Minibinder design against a Carboxydocella hydrogenase maturation protease

Target sequence: MAKPVVLGLGNPLYRDEGIGIHLLQRLRQSGLASQIKLVDGGTGGLSLLPVIETAAQLLIIDAVNWDKPPGTVGLFSYEQLIQLARPRLSPHQVALADLLALACWRGKLPPDLVLLGIQPADIRPGLELSPQVKAAIPVALEQVYDIIAFYFGAGWHC

Starting binder sequence: MEELIKKMLDALKKGDKEELSKLIYDQFDKLRKAGDENATQKMFYLFREVKKEMREEGFSEEDYEALAKAFRAERKQYKKELKEEKKKKKK

Here is the predicted structure of the unmutated complex.
């Protein structure tokens, strides 16, 4: 079975909008690194379509605004993501939702697709995560491990 | 739900893989029959709550692996049964 794909999205030049990229870097240094395929997707675009359509097991990590306290970590299915109010989504989240819908229409949406979202506090220009989102990193990493164990473990050698 | 978690912990302590699988299956089945569109996510959070309790009680790495394997197996069965159902409803 192919390795699970973990796709980190965001822009680390805009504080909490970079949380997906920050978490990806933490995963590169973890014991999971050899068991998953880590993809830095930046702020997205059509170039992500092949990554999405060829993954059997896909976890997407990104900042998501769904009106929770900053630093809240949440899990989203494809169906839940497309149901979020568009004004709440960042531009790259709207683009992601459209891209997933395209993959779905083409019959190539991954059968195991999950998004891990982190509620941002501050998305102004800057390299540092807000205190709330920085504090969420351990919780988010633990959920990544749990997602891989619960959803994906069939490609896992341990 | 606290009683379900306790039963799952007891099954893990006894090494009773069949009881563990049954408890997970019954919960998935209950959610499927209720038409709950968020069943898998609810079971994911149940999985996490059981792990949290296991951490406090000194369970082995093999126990954690057994828990995860049981949830994955029953999730696969749930998805198969959901597909086989003729759900005529729009979601």
């Amino acid at each position: 079975m192919a390795k699970p794909v973990v796709l980190g999205l965001g822009n680390p030049l805009y504080r909490d909008e970079g949380i997906g990229i920050h978490l990806l870097q933490r995963l590169r240094q973890s014991g999971l690194a050899s068991q998953i395929k880590l993809v830095d997707g930046g702020t997205g675009g059509l170039s992500l379509l092949p990554v999405i359509e060829t993954a059997a097991q896909l976890l997407i990590i990104d900042a998501v605004n769904w009106d929770k306290p900053p630093g809240t970590v949440g899990l989203f299915s494809y169906e839940q993501l497309i149901q979020l109010a568009r004004p709440r989504l960042s531009p790259h989240q709207v683009a992601l939702a459209d891209l997933l819908a395209l993959a779905c229409w083409r019959g190539k949406l991954p059968p195991d697709l999950v998004l891990l979202g982190i509620q941002p506090a501050d998305i102004r220009p800057g390299l540092e995560l807000s205190p709330q989102v920085k504090a969420a990193i351990p919780v988010a990493l633990e959920q990544v491990y749990d997602i891989i164990a619960f959803y994906f473990g069939a490609g896992w050698h341990c | 739900m606290e009683e379900l978690i306790k039963k799952m912990l007891d099954a893990l302590k006894k090494g009773d893989k069949e009881e563990l699988s049954k408890l997970i299956y019954d919960q998935f089945d209950k959610l499927r029959k209720a038409g709950d569109e968020n069943a898998t996510q609810k079971m994911f959070y149940l999985f996490r709550e059981v792990k949290k309790e296991m951490r406090e009680e000194g369970f082995s790495e093999e126990d954690y692996e057994a828990l995860a394997k049981a949830f994955r197996a029953e999730r696969k069965q749930y998805k198969k049964e959901l597909k086989e159902e003729k759900k005529k409803k729009k979601k």

The site on the protease centred on the helix running through E142, Q143, D146, F150 and Y151, with L75, Q80 and D112 nearby. The binder covered it with helices 3 and 4, placing nonpolar side chains around target F150 and basic ones against the acidic residues. All structures and outcomes here came from prediction, and no binding was measured. Changes always refer to binder residues.

The first variant, Q41->E and R48->I in helix 3 with K79->N in helix 4, scored below the starting design. E41 kept the hydrogen bond to target Q80, but I48 and N79 gave up salt bridges to target D146 and D112. A new bridge from binder K51 to target E142 apparently did not compensate.

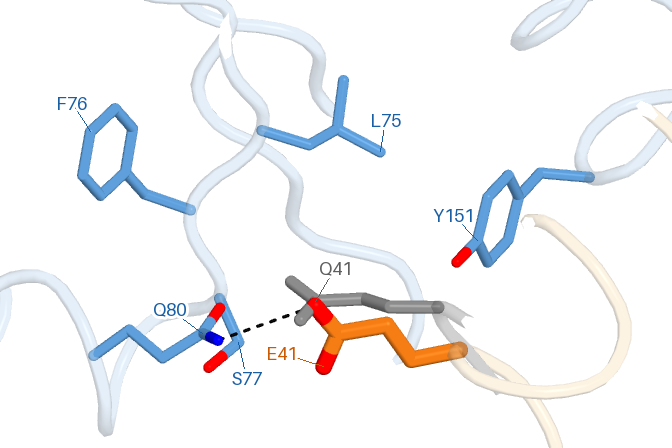
Q41->E near target L75, Q80 and Y151, with the old side chain in gray, the new one in orange and target residues in blue. Each close-up shows one of several predicted models, with close polar atoms joined by dashes; the description keeps to bonds found in a majority of the models.

M43->Y with R75->I was predicted to weaken binding greatly. Both original residues had touched target F150, and R75 had also bonded to D112 and the Y151 backbone. Isoleucine cannot make those polar bonds, but the variant had no reliable placement, so the cause remained uncertain.

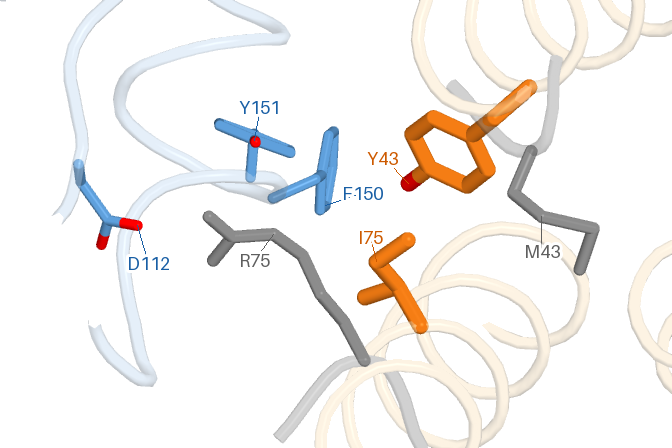
R75->I and M43->Y with target D112, F150 and Y151.

F71->Y and K79->R, both in helix 4, scored far below the start. F71 had rested on target F150, and K79 had paired with D112. Although both changes were conservative, the model could not dock the variant with confidence.

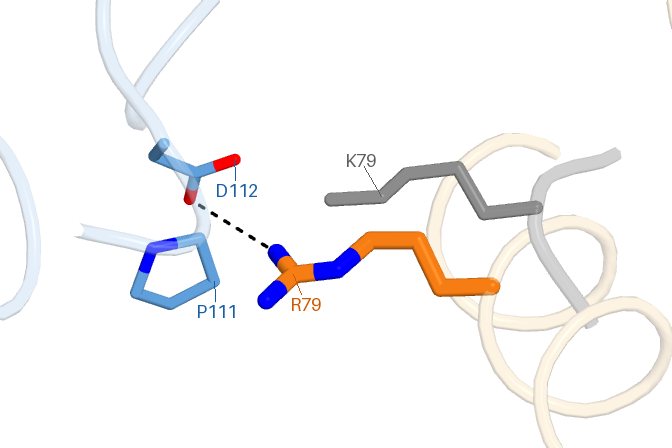
K79->R beside target P111 and D112.

The variant with N38->D, R72->M and R75->E was expected to be a much weaker binder. Its position on the target was unresolved. Loop residue N38 had bonded to target Q80 and R72 to the A149 backbone, while E75 replaced the partner of target D112 with a potentially repulsive acid.

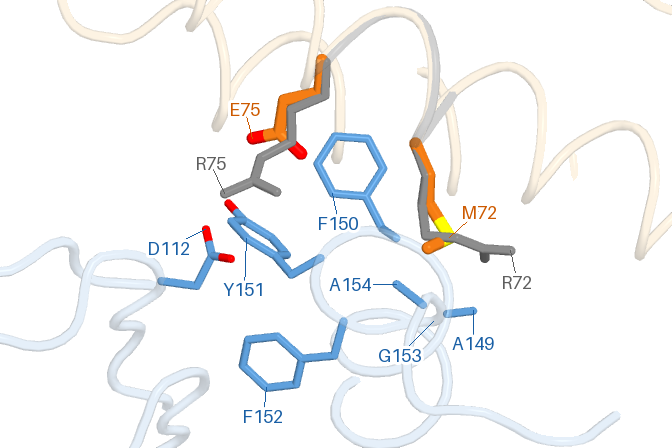
R72->M and R75->E, overlaid on the earlier pose, near target D112 and A149 to A154.

R48->E with K79->R was predicted to weaken binding. R79 kept the salt bridge to target D112 and added a hydrogen bond to the P111 backbone. E48, however, put a negative charge beside target D146, the likelier liability, even though binder K51 again reached target E142.

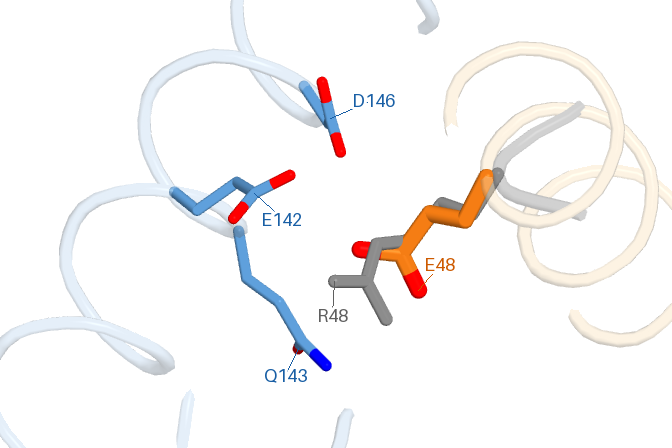
R48->E facing target E142, Q143 and D146.

Changing M43->N, F44->W and K51->H in helix 3 gave a score far below the start. No trustworthy complex emerged. F44 had nestled among target L75, D146, I147, F150 and Y151, where tryptophan may have been too large. The other changes removed a nonpolar contact with F150 and a full positive charge beside D146.

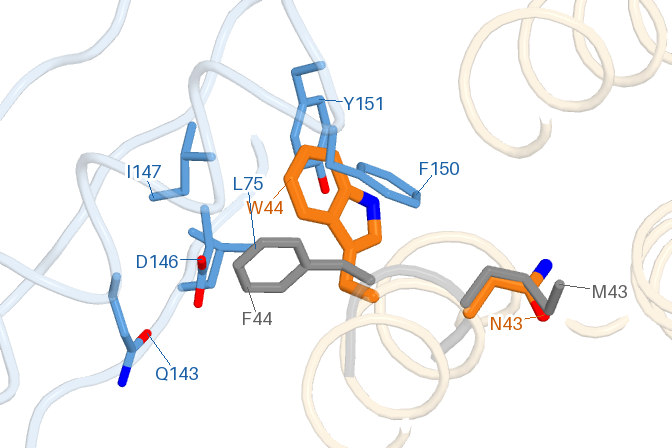
F44->W and M43->N, overlaid on the earlier pose, near target L75, I147, F150 and Y151.

T40->Y, Q41->Y and F44->Y together were predicted to weaken binding sharply. Y44 gained hydrogen bonds to target Q143 but left Y151. Y40 only grazed target F150 and Y151, and Y41 lost the bond to Q80. The extra aromatic bulk seemed to fit poorly at this end of helix 3.

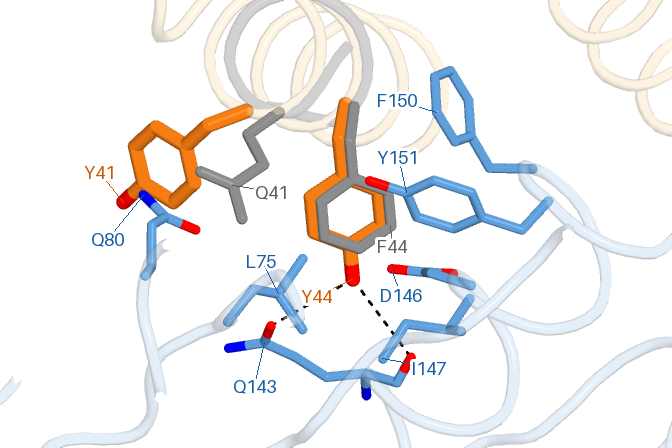
F44->Y and Q41->Y among target L75, Q80, Q143 and Y151.

R72->K with R75->Q was expected to make a far weaker binder. The arginines had tied helix 4 to target D112 and to the backbone at A149 and Y151. Their shorter replacements may have failed to reach, though the modelled pose was too uncertain to tell.

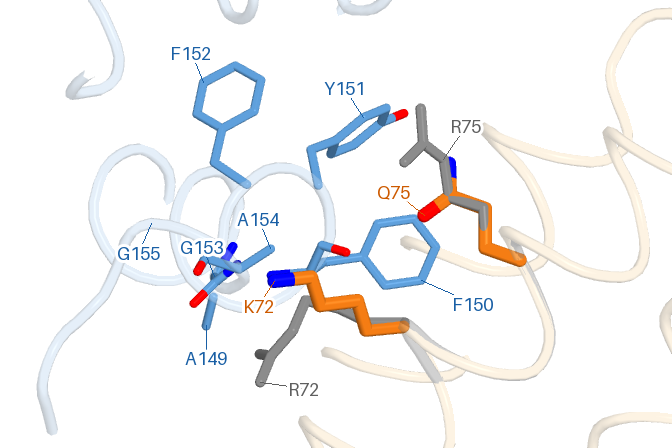
R72->K and R75->Q, overlaid on the earlier pose, along target A149 to G155.

Y45->R with F71->Y scored well below the start. The binder shifted, R45 found no lasting partner where tyrosine had brushed target G74 and L75, and both Y71 and binder T40 came off target F150. Both variants containing Y71 fared badly, hinting that a hydroxyl was unwelcome there, but it was never tested alone.

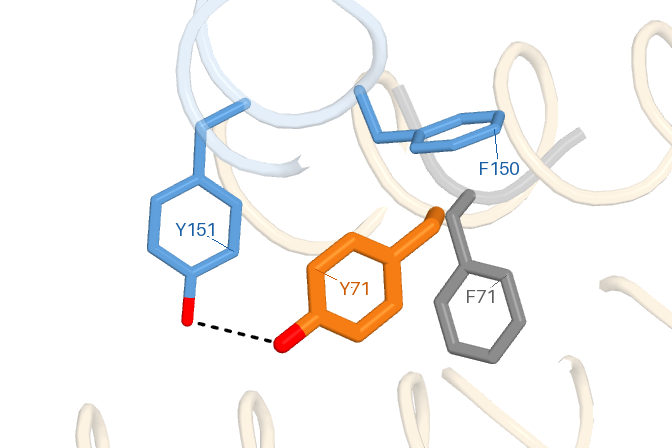
F71->Y next to target F150 and Y151.

N38->Y and M43->T were predicted to reduce binding strength substantially. Y38 lay against target Q80 without the former hydrogen bond. The short T43 hardly reached target F150, and binder T40 lost its packing there too, leaving that ring less well covered.

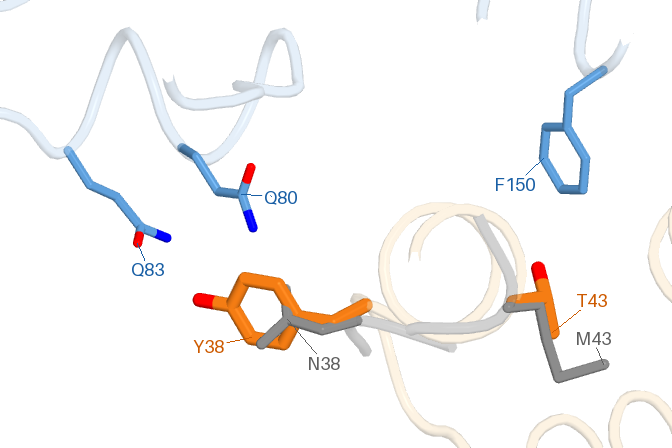
N38->Y and M43->T with target Q80, Q83 and F150.

The variant with F47->Y, A68->I and R75->Y scored far above the start and became the best design so far. Y47 still lay on target D146 and F150, and I68 brought a larger nonpolar group to A149. Y75 exchanged the salt bridge with target D112 for a hydrogen bond while packing on F150 and Y151. Tyrosine offers both a broad surface and a donor suited to aspartate, a pairing that the isoleucine, glutamate and glutamine tried earlier lacked. Binder R72 also moved its backbone bonds from target A149 to F150 and Y151, while T40 loosened from F150. No single change could be credited.

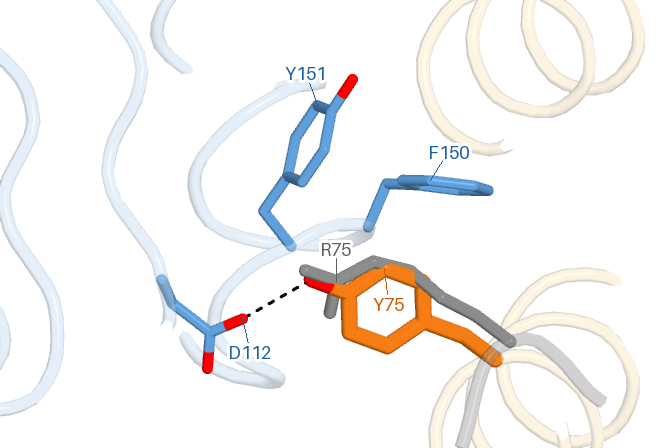
R75->Y with target D112, F150 and Y151.

Adding E65->L and R72->H in helix 4 was predicted to strengthen binding further, and both were carried forward. E65 had had no stable partner, whereas L65 packed against target W156 and H157. H72 kept the bond to the target F150 backbone, dropped the one to Y151, and lay against F152, G153 and W156. Binder I68 now reached target F150 as well. The gain plausibly came from extending the interface over the tryptophan in the target's terminal loop.

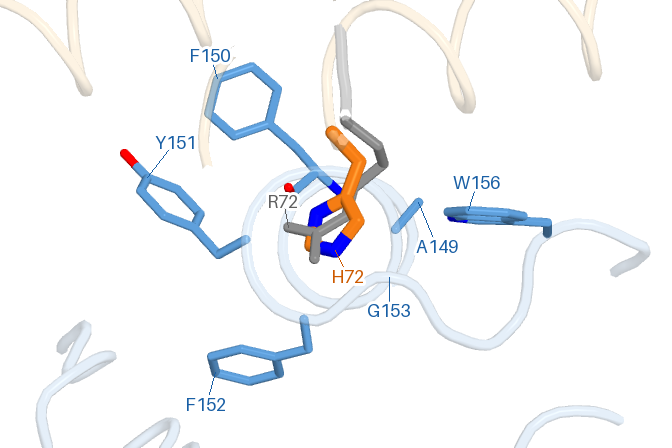
R72->H near target F150, F152, G153 and W156.

R48->K with R55->F in helix 3 scored below the best design so far. K48 hydrogen-bonded to target Q143 but no longer formed a salt bridge with D146, and F55 abandoned the bridge to E142. Binder Q41 also slipped off target L75. Like the earlier variants at position 48, this suggested that arginine suited the acidic patch.

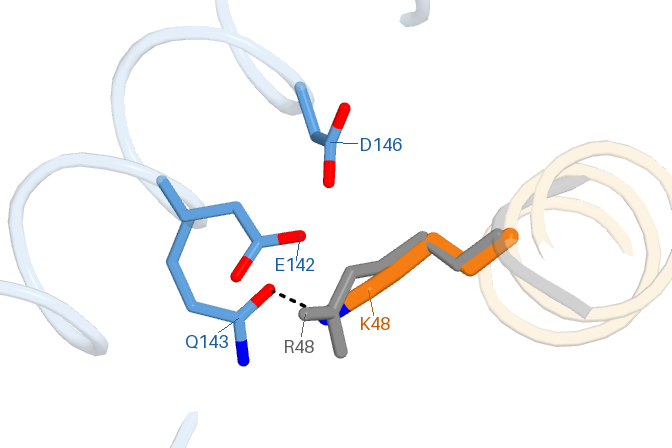
R48->K facing target E142, Q143 and D146.

T40->D, Y47->F and H72->Y were expected to yield a much weaker binder than the best design so far. The model found no dependable binding mode. F47 merely restored the starting residue, so more suspicion fell on placing a charge near target F150 and Y151 at position 40, or a larger ring against the loop at position 72.

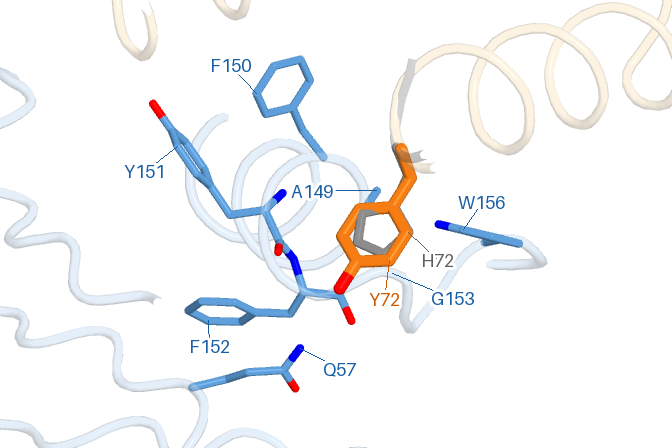
H72->Y, overlaid on the earlier pose, near target F150, F152, G153 and W156.

R55->K with I68->V scored about level with the best design so far and was not kept. K55 lost the salt bridge to target E142. V68 retained target A149 and W156 but lost F150, as did binder M43. The contacts did not explain why these losses cost so little.

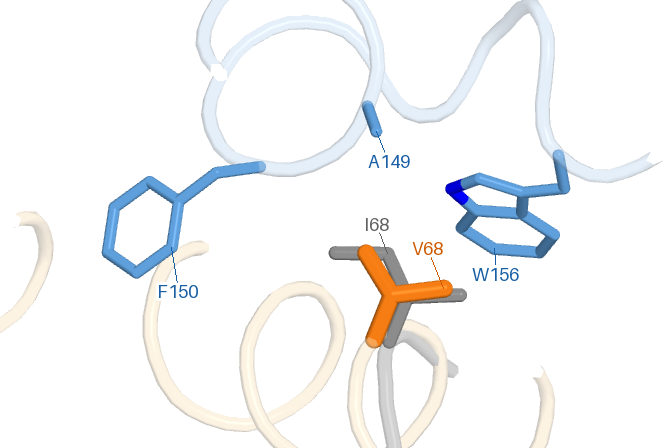
I68->V beside target A149, F150 and W156.

The best design overall carried F47->Y, E65->L, A68->I, R72->H and R75->Y. It scored far above the start, with a confidently predicted interface.

Final binder sequence: MEELIKKMLDALKKGDKEELSKLIYDQFDKLRKAGDENATQKMFYLYREVKKEMREEGFSEEDYLALIKAFHAEYKQYKKELKEEKKKKKK

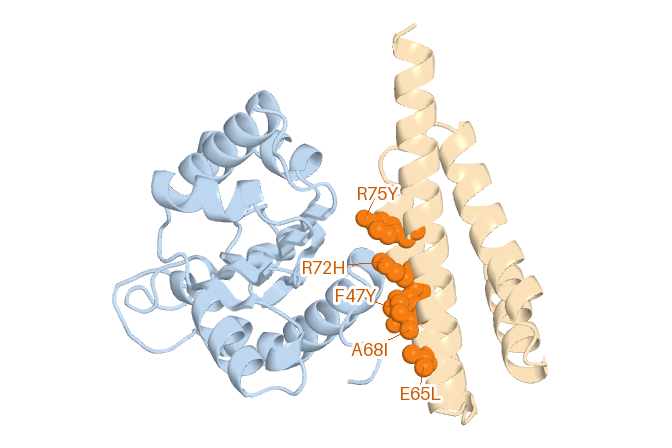
The final complex, with the target in pale blue, the binder in pale orange and side chains that differ from the start as orange spheres.

For this target, the predictions favored a hydrophobic core around F150 and Y151, built from binder M43, F44, Y47, F71 and Y75, with the hydroxyl of Y75 reaching target D112. They favored extending it toward target W156 with leucine at 65, a branched nonpolar residue at 68 and histidine at 72. At the rim, they favored binder N38 and Q41 as hydrogen-bond partners for target Q80, R48 and K51 against D146, and a basic residue at 79 against D112. The bridge from binder R55 to target E142 appeared more dispensable.

The predictions argued against acids facing target D146 or D112, short polar residues at binder position 43, and bulkier rings at 44 and 71. Because every variant combined changes, these preferences for individual positions remain inferences.